User: The target is the Streptomyces alpha-1,4-glucan:maltose-1-phosphate maltosyltransferase C-terminal domain-containing protein.

Target sequence: MRDLHFHHADKDEVIVYSKRSGSNTVLVVANLDPHHTQEATVSLDMPQLGLDWHESVPVCDLLTGETYHWGRANYVRLEPGRRPAHVFSVLRPSTPQIGGSPTT

Starting antibody Fv, numbered sequentially along each chain: VH: QVQLQESGPGLVKPSETLSLTCTVSGGSKDGYRASWIRQPPGKGLEWIGYIDSAGNTDYNPSLKSRVTISVDTAKNQFSLNLNSVTAADTAVYYCARAPPPPGGPGVATTALAVWGQGTPVTVSS VL: DIVMTQSPLSLPVTPGEPASMSCRSSQSPLTSNGNGFLDWYLQKPGQSPQLLIYLLDIRASGVSDRFSGSGSGTNFTLKISRVEAEDVGVYYCMQGAGTPYTFGPGTKVDIK

Here is the predicted structure of the unmutated complex.
Amino acid sequence: MRDLHFHHADKDEVIVYSKRSGSNTVLVVANLDPHHTQEATVSLDMPQLGLDWHESVPVCDLLTGETYHWGRANYVRLEPGRRPAHVFSVLRPSTPQIGGSPTT
Amino acid sequence: QVQLQESGPGLVKPSETLSLTCTVSGGSKDGYRASWIRQPPGKGLEWIGYIDSAGNTDYNPSLKSRVTISVDTAKNQFSLNLNSVTAADTAVYYCARAPPPPGGPGVATTALAVWGQGTPVTVSS
Amino acid sequence: DIVMTQSPLSLPVTPGEPASMSCRSSQSPLTSNGNGFLDWYLQKPGQSPQLLIYLLDIRASGVSDRFSGSGSGTNFTLKISRVEAEDVGVYYCMQGAGTPYTFGPGTKVDIK
Repeated sequence: MRDLHFHHADKDEVIVYSKRSGSNTVLVVANLDPHHTQEATVSLDMPQLGLDWHESVPVCDLLTGETYHWGRANYVRLEPGRRPAHVFSVLRPSTPQIGGSPTT
Repeated sequence: QVQLQESGPGLVKPSETLSLTCTVSGGSKDGYRASWIRQPPGKGLEWIGYIDSAGNTDYNPSLKSRVTISVDTAKNQFSLNLNSVTAADTAVYYCARAPPPPGGPGVATTALAVWGQGTPVTVSS
Repeated sequence: DIVMTQSPLSLPVTPGEPASMSCRSSQSPLTSNGNGFLDWYLQKPGQSPQLLIYLLDIRASGVSDRFSGSGSGTNFTLKISRVEAEDVGVYYCMQGAGTPYTFGPGTKVDIK
């Protein structure tokens, strides 16, 4: 749990955080307003995700299986009752390892 | 291809309401923020506020008590109402918009990529 | 509110030479370690503003590679590698990290 990190959203009711454990990174984006749809720009602290400021990486929505491309600034639309949150797995190219495979 | 055009009266009397409309052509209104910005004569730019596709607004606190921004999706328009105007509200008024995002979560910007031509408004008796 | 200032307020330039201007913010418009919501706009005489640079250092579509943006913390720079006559106008920086969005006072670029 020491790799829990909060990121920025430009709407007060939108919370963004990541948890990184080894090669596994999960990124949660949630609308905390139960009554109103929120559109927001999510700004990622890219180094805390192990990413460079100028790269874009695939993220997989673990709730839908859909893949999107994310960088340092990203759009979300979060509708209560339909899609109030995203839970993304951050997909990275594998690095060569001896004795194991990284998960991305 | 997206074009913005401001329209409205060029002269408004003090204490009355300034009403402007921005007409969007050549593009979709879904999933983007639309802003109003003003520029007093010979001065810099002041952001007034925005409305997003969900109908949420955010306003400059200096104007919040007097301003309403609204959208008419069927007409491809968004509007500015500024109540109780004074001579200090004399300016060129611009509408501007961030690019539409992709059809789901993804890389985007809030930068004001498209601007209207601006419409001058004078507040005078 | 984040107050933006710009320096110089007036910048006479010679075509073919480089130019540089600064923007300063009262609080960083960057997230914890440099993800910047810092834009640059050019307003040519008699025209609406146009976007040049967004997210600190990304050129907008159709903008010449003579323009580059940089900065960190509260200090930001716009550079023109070789000035052309069409670059005349007022250059505004803007922070978009939070509302209200705020512009600097502008740097007026004019041919000397």

Expert: All structures and binding changes here are computed predictions, not laboratory observations.

User: The first mutant combines heavy-chain R33D and light-chain S32R. R33 forms a salt bridge with target D10 near target K11, while S32 grazes target D45. What is the net effect on binding?

Expert: A large predicted loss. No reliable bound structure emerges, so the new contacts are unknown. Aspartate probably repels target D10 where arginine attracts it, though the light-chain substitution may also contribute.

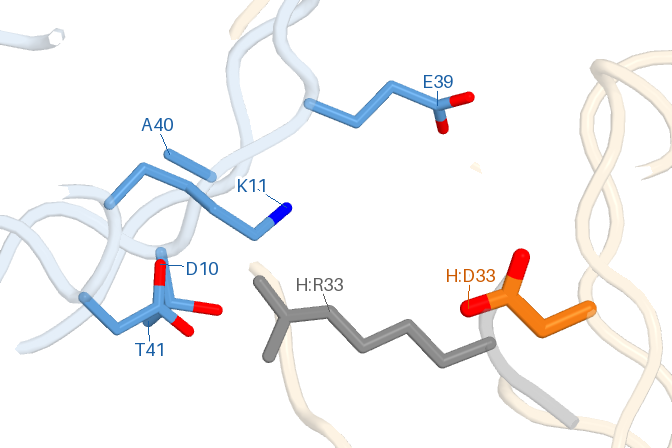
Heavy-chain R33D, with the old side chain gray, the new one orange, and target D10, K11 and E39 among the residues in blue. In every panel, a dashed line is a polar contact in that particular model; the text counts only contacts that most of the models share.

User: Next come heavy-chain D52Y and P105L. D52 pairs with target K11 near the like-charged E39, and P105 rests against target Y68, W70, H86 and F88. Would you agree or disagree with a claim that this mutant beats the parent?

Expert: Disagree; it is predicted to bind worse. Y52 hydrogen-bonds to target D10 and T41 and lies against E39, A40 and Y75, while L105 reaches only target Y68 and V76. The new contacts apparently fail to repay the lost salt bridge and aromatic packing.

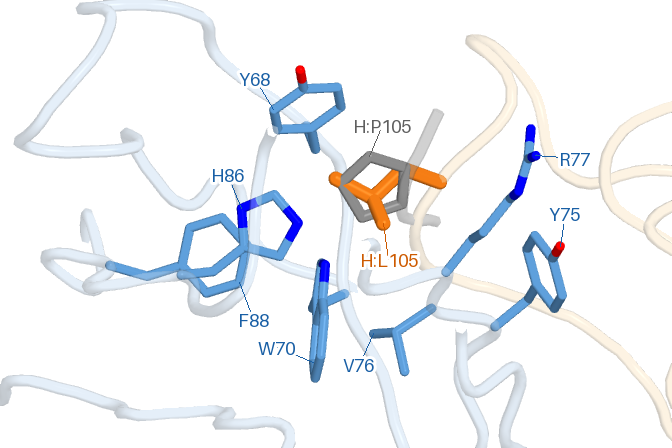
Heavy-chain P105L, with target Y68, W70, V76, H86 and F88.

User: Heavy-chain Y32 just brushes target E39, as heavy-chain G104 does target Y68 and Y75. Rate Y32W with G104T as positive, negative or null for affinity.

Expert: Null, most likely, by prediction. W32 still only brushes target E39, and T104 finds no lasting partner. Heavy-chain P105 and V107 lose target F88 and W70 respectively, at no evident net cost.

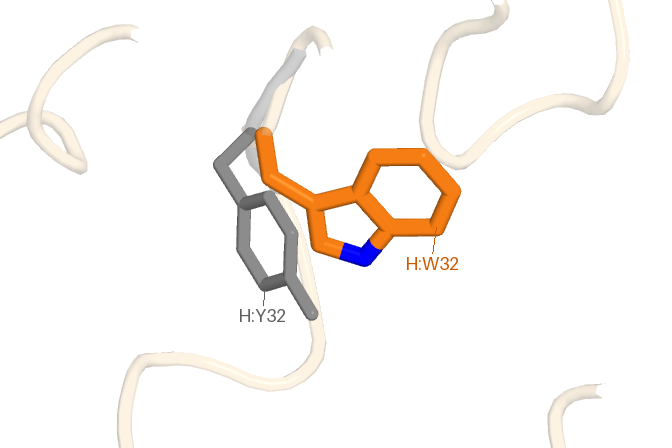
Heavy-chain Y32W, with no target residue near enough to draw.

User: Heavy-chain D52 has its salt bridge to target K11, and heavy-chain P101 leans on target Y75. Tell me plainly whether D52V with P101R helps or harms.

Expert: It harms predicted binding badly, and the complex cannot be placed with confidence. Valine cannot keep the salt bridge, and arginine replaces a compact ring that may shape CDR-H3. Either could be responsible.

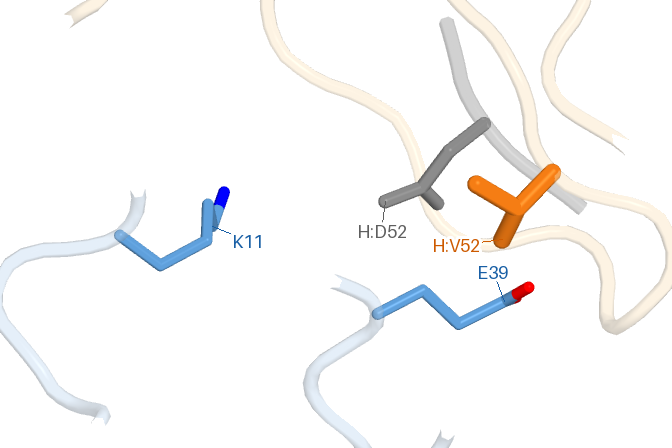
Heavy-chain D52V, with target K11 and E39.

User: Take heavy-chain D52R with light-chain L55Q. D52 pairs with target K11, while L55 touches target A73 and hydrogen-bonds through its backbone to target R72. Gain, loss or no change?

Expert: Loss, and the computed drop is large. There is no trustworthy structure to inspect, but arginine beside target K11 plausibly turns attraction into repulsion. The share due to L55Q is unknown.

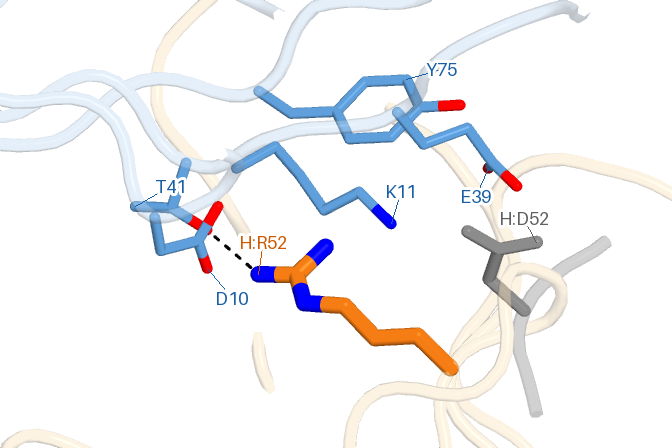
Heavy-chain D52R, with target D10, K11 and E39.

User: Heavy-chain D52Y with P105S replaces both the partner of target K11 and the proline in the target's aromatic cluster. Is it expected to increase affinity?

Expert: No; a decrease is expected. Y52 hydrogen-bonds to target D10 and T41, and S105 touches target Y68 and hydrogen-bonds to W70. Heavy-chain N56 loses its bond to target T37. Neutral hydrogen bonds seem insufficient to replace the charge pair and proline packing together.

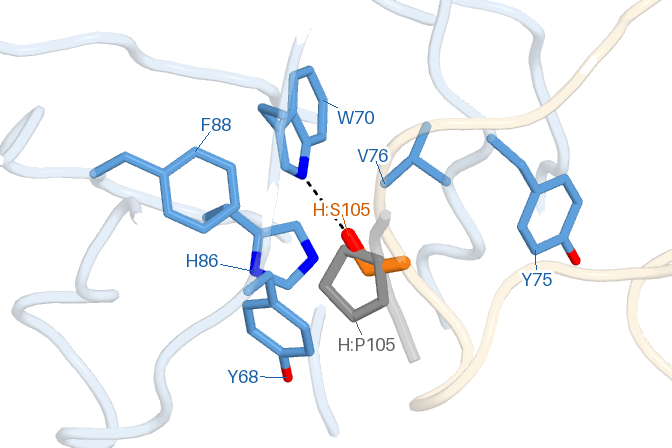
Heavy-chain P105S, with target Y68, W70, H86 and F88.

User: Heavy-chain R33 pairs with target D10, and heavy-chain G106 bonds backbone to backbone with target Y75. What is the net effect of R33Y with G106S?

Expert: A large net loss is predicted, with no dependable binding geometry. Tyrosine lacks the charge that suits target D10, and serine may disfavor a backbone shape that glycine allows. The two effects cannot be separated.

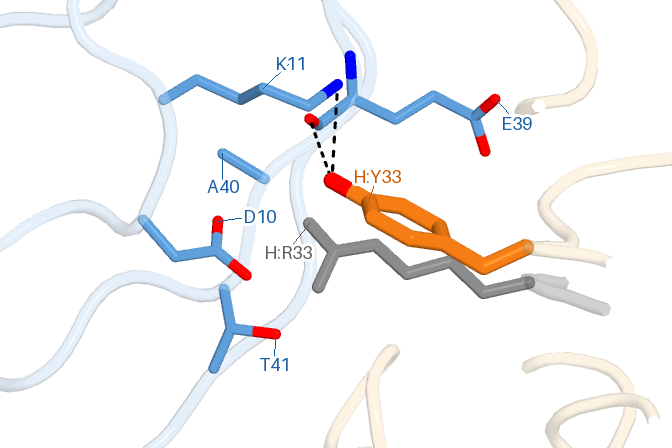
Heavy-chain R33Y, with target D10, K11 and E39.

User: Heavy-chain Y32R with P105A alters a glancing contact with target E39 and the packing against target Y68, W70, H86 and F88. Suppose someone claims it binds better than the parent: agree or disagree?

Expert: Disagree; modelled binding is worse. R32 hydrogen-bonds to target T41 and meets Y75, but A105 keeps only target Y68, and light-chain D57 loses its bond to target H54. Alanine may cover too little of the aromatic cluster, although R32 could share the blame.

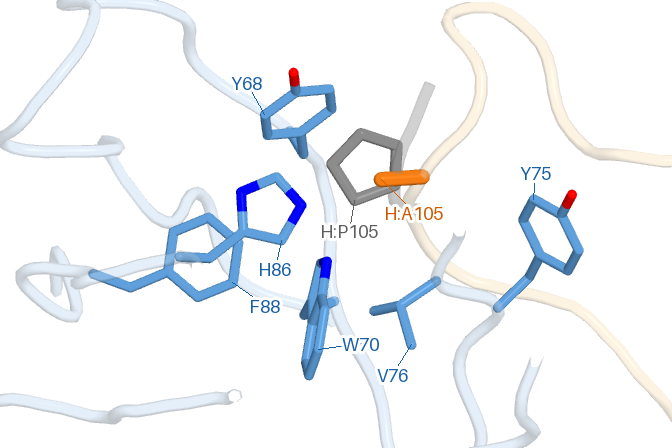
Heavy-chain P105A, with target Y68, W70, H86 and F88.

User: Heavy-chain G104 skims target Y68 and Y75, and light-chain Y101 skims target D10. Is G104Y with Y101F positive, negative or null?

Expert: Negative, most likely, for predicted affinity. Y104 packs against target Y68, Y75 and V76 and hydrogen-bonds to the R77 backbone, while F101 has no stable contact. These richer contacts do not explain the loss; perhaps the loop needs glycine's flexibility.

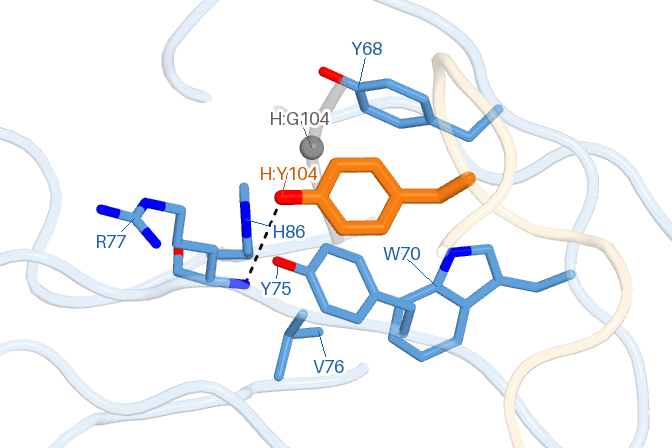
Heavy-chain G104Y, with the parent overlaid on the new pose beside target Y68, Y75, V76 and R77.

User: Light-chain T31 lightly touches target S43 and W53, and light-chain N33 hydrogen-bonds to target D45 and contacts P47 and W53. Does T31L with N33S help or harm?

Expert: Neither, really, in the predictions. L31 settles against target H8 and S43, while S33 has no steady hold. The added packing may offset what the shorter serine gives up.

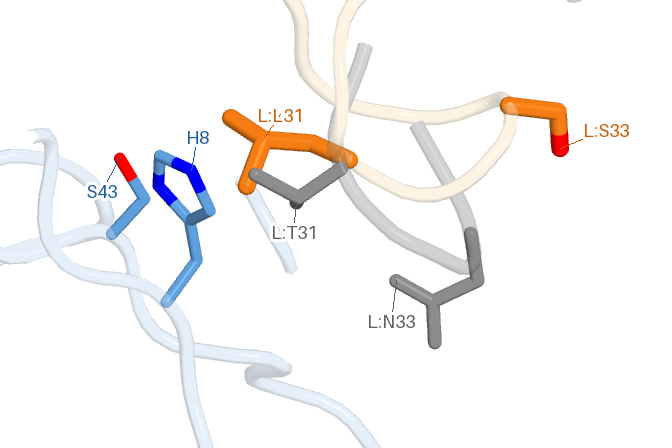
Light-chain T31L and N33S, with the parent overlaid on the new pose beside target H8 and S43.

User: Now consider heavy-chain P105S with light-chain N33T. The proline sits in the aromatic cluster, and the asparagine against target D45, P47 and W53. Gain, loss or no change?

Expert: No appreciable change is predicted. S105 only grazes the target around W70, while T33 packs against target D45 and W53. Either the proline is somewhat dispensable or threonine compensates for its loss.

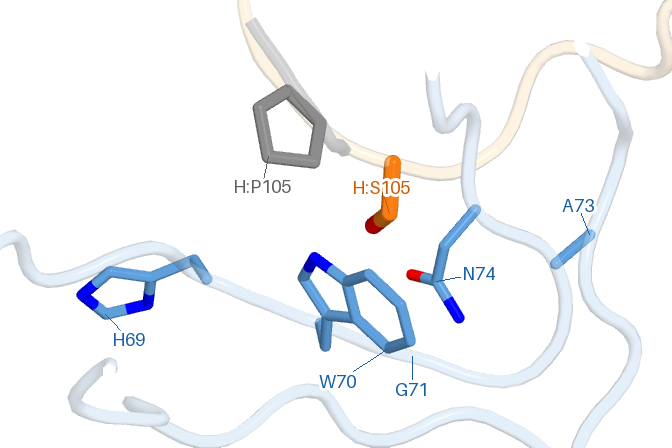
Heavy-chain P105S, with the parent overlaid on the new pose beside target H69, W70 and G71.

User: Heavy-chain V107 rests on target W70, and light-chain I58 on target R72. Is V107I with I58E expected to increase affinity?

Expert: Yes, an increase is expected, and this mutant becomes the parent. I107 spans target H69, W70 and G71, and E58 forms a salt bridge with target R72. Isoleucine adds nonpolar surface while keeping valine's branching, and glutamate complements the arginine's charge. Either or both may supply the gain.

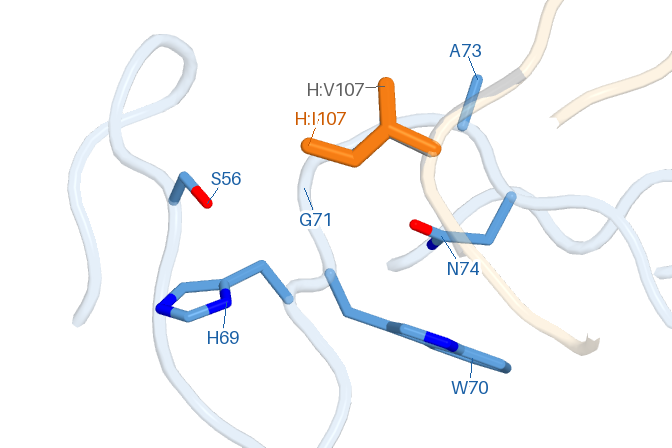
Heavy-chain V107I, with target H69, W70 and G71.

User: In this parent, light-chain N33 touches target W53, and light-chain N35 touches target W53 and R72, hydrogen-bonding to the latter. What is the net effect of N33T with N35V?

Expert: A net gain in predicted binding, so both substitutions join the parent. T33 nestles against target H7, H8, S43, L44 and D45, and V35 against target S43, W53 and R72. Heavy-chain I107 adds a backbone hydrogen bond with target H69, and light-chain T31 takes over from F37 at target S43. Compact, branched side chains seem to fit this surface well enough to outweigh the lost asparagine hydrogen bond.

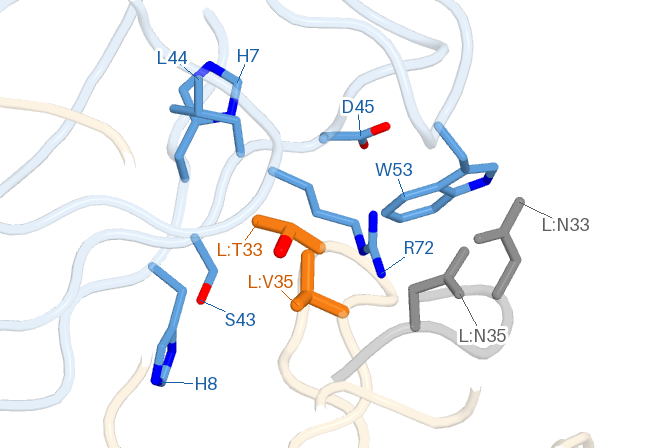
Light-chain N33T and N35V, with the previous parent overlaid on the new pose beside target H8, S43, D45, W53 and R72.

User: Heavy-chain A54 touches target T37, and light-chain G98 has no persistent contact. Agree or disagree with a claim that A54V with G98K improves on the parent?

Expert: Disagree; predicted binding is about equal. V54 reaches target T37, E39 and R77, but heavy-chain S53 loses a hydrogen bond to that arginine, possibly an even trade. K98 finds no partner.

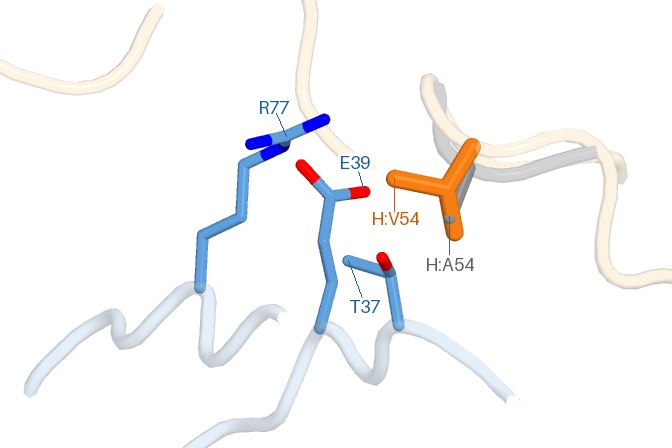
Heavy-chain A54V, with target T37, E39 and R77.

User: Heavy-chain P105 still meets target Y68, W70, H86 and F88, and heavy-chain T110 touches target T41. Rate P105V with T110N as positive, negative or null.

Expert: Null, most likely, for computed affinity. V105 keeps only target Y68 and W70, while N110 adds hydrogen bonds to target D10 and T41. These may balance the reduced packing.

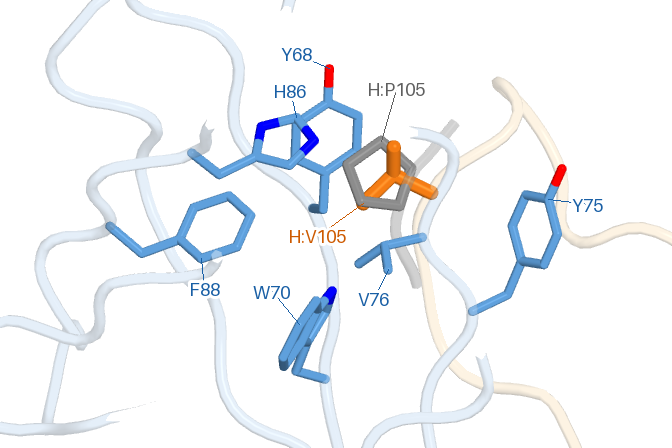
Heavy-chain P105V, with target Y68, W70, H86 and F88.

User: Which design is best overall?

Expert: The one carrying heavy-chain V107I and light-chain N33T, N35V and I58E. It is predicted to bind far better than the start, with a confidently modelled interface.

Final sequence: VH: QVQLQESGPGLVKPSETLSLTCTVSGGSKDGYRASWIRQPPGKGLEWIGYIDSAGNTDYNPSLKSRVTISVDTAKNQFSLNLNSVTAADTAVYYCARAPPPPGGPGIATTALAVWGQGTPVTVSS VL: DIVMTQSPLSLPVTPGEPASMSCRSSQSPLTSTGVGFLDWYLQKPGQSPQLLIYLLDERASGVSDRFSGSGSGTNFTLKISRVEAEDVGVYYCMQGAGTPYTFGPGTKVDIK

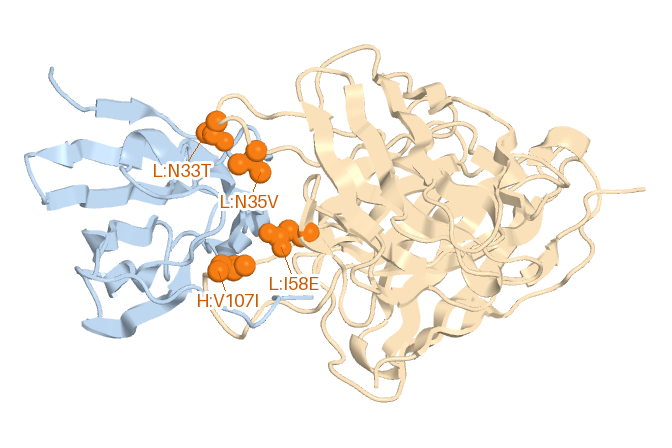
The whole final complex, with the target pale blue, the binder pale orange and the substituted side chains as orange spheres.

User: What does this target want from a binder?

Expert: The predictions favor complementary charges: heavy-chain R33 facing target D10, heavy-chain D52 facing target K11, and light-chain D57 and E58 facing target R72.

They also favor a CDR-H3 that bonds through the backbones of heavy-chain G106, I107 and A108 to target Y75, H69 and A73. Nonpolar side chains at heavy-chain 101, 105 and 107 cover the neighboring aromatics, although position 105 tolerates serine or valine in some pairings. Small, branched residues at light-chain 33 and 35 suit the surface around target S43 and W53.

The predictions argue against removing or reversing the charges at heavy-chain 33 and 52, and for caution with the CDR-H3 glycines and prolines, though all this evidence comes from paired substitutions. Extra bulk and contacts alone do not ensure better predicted binding.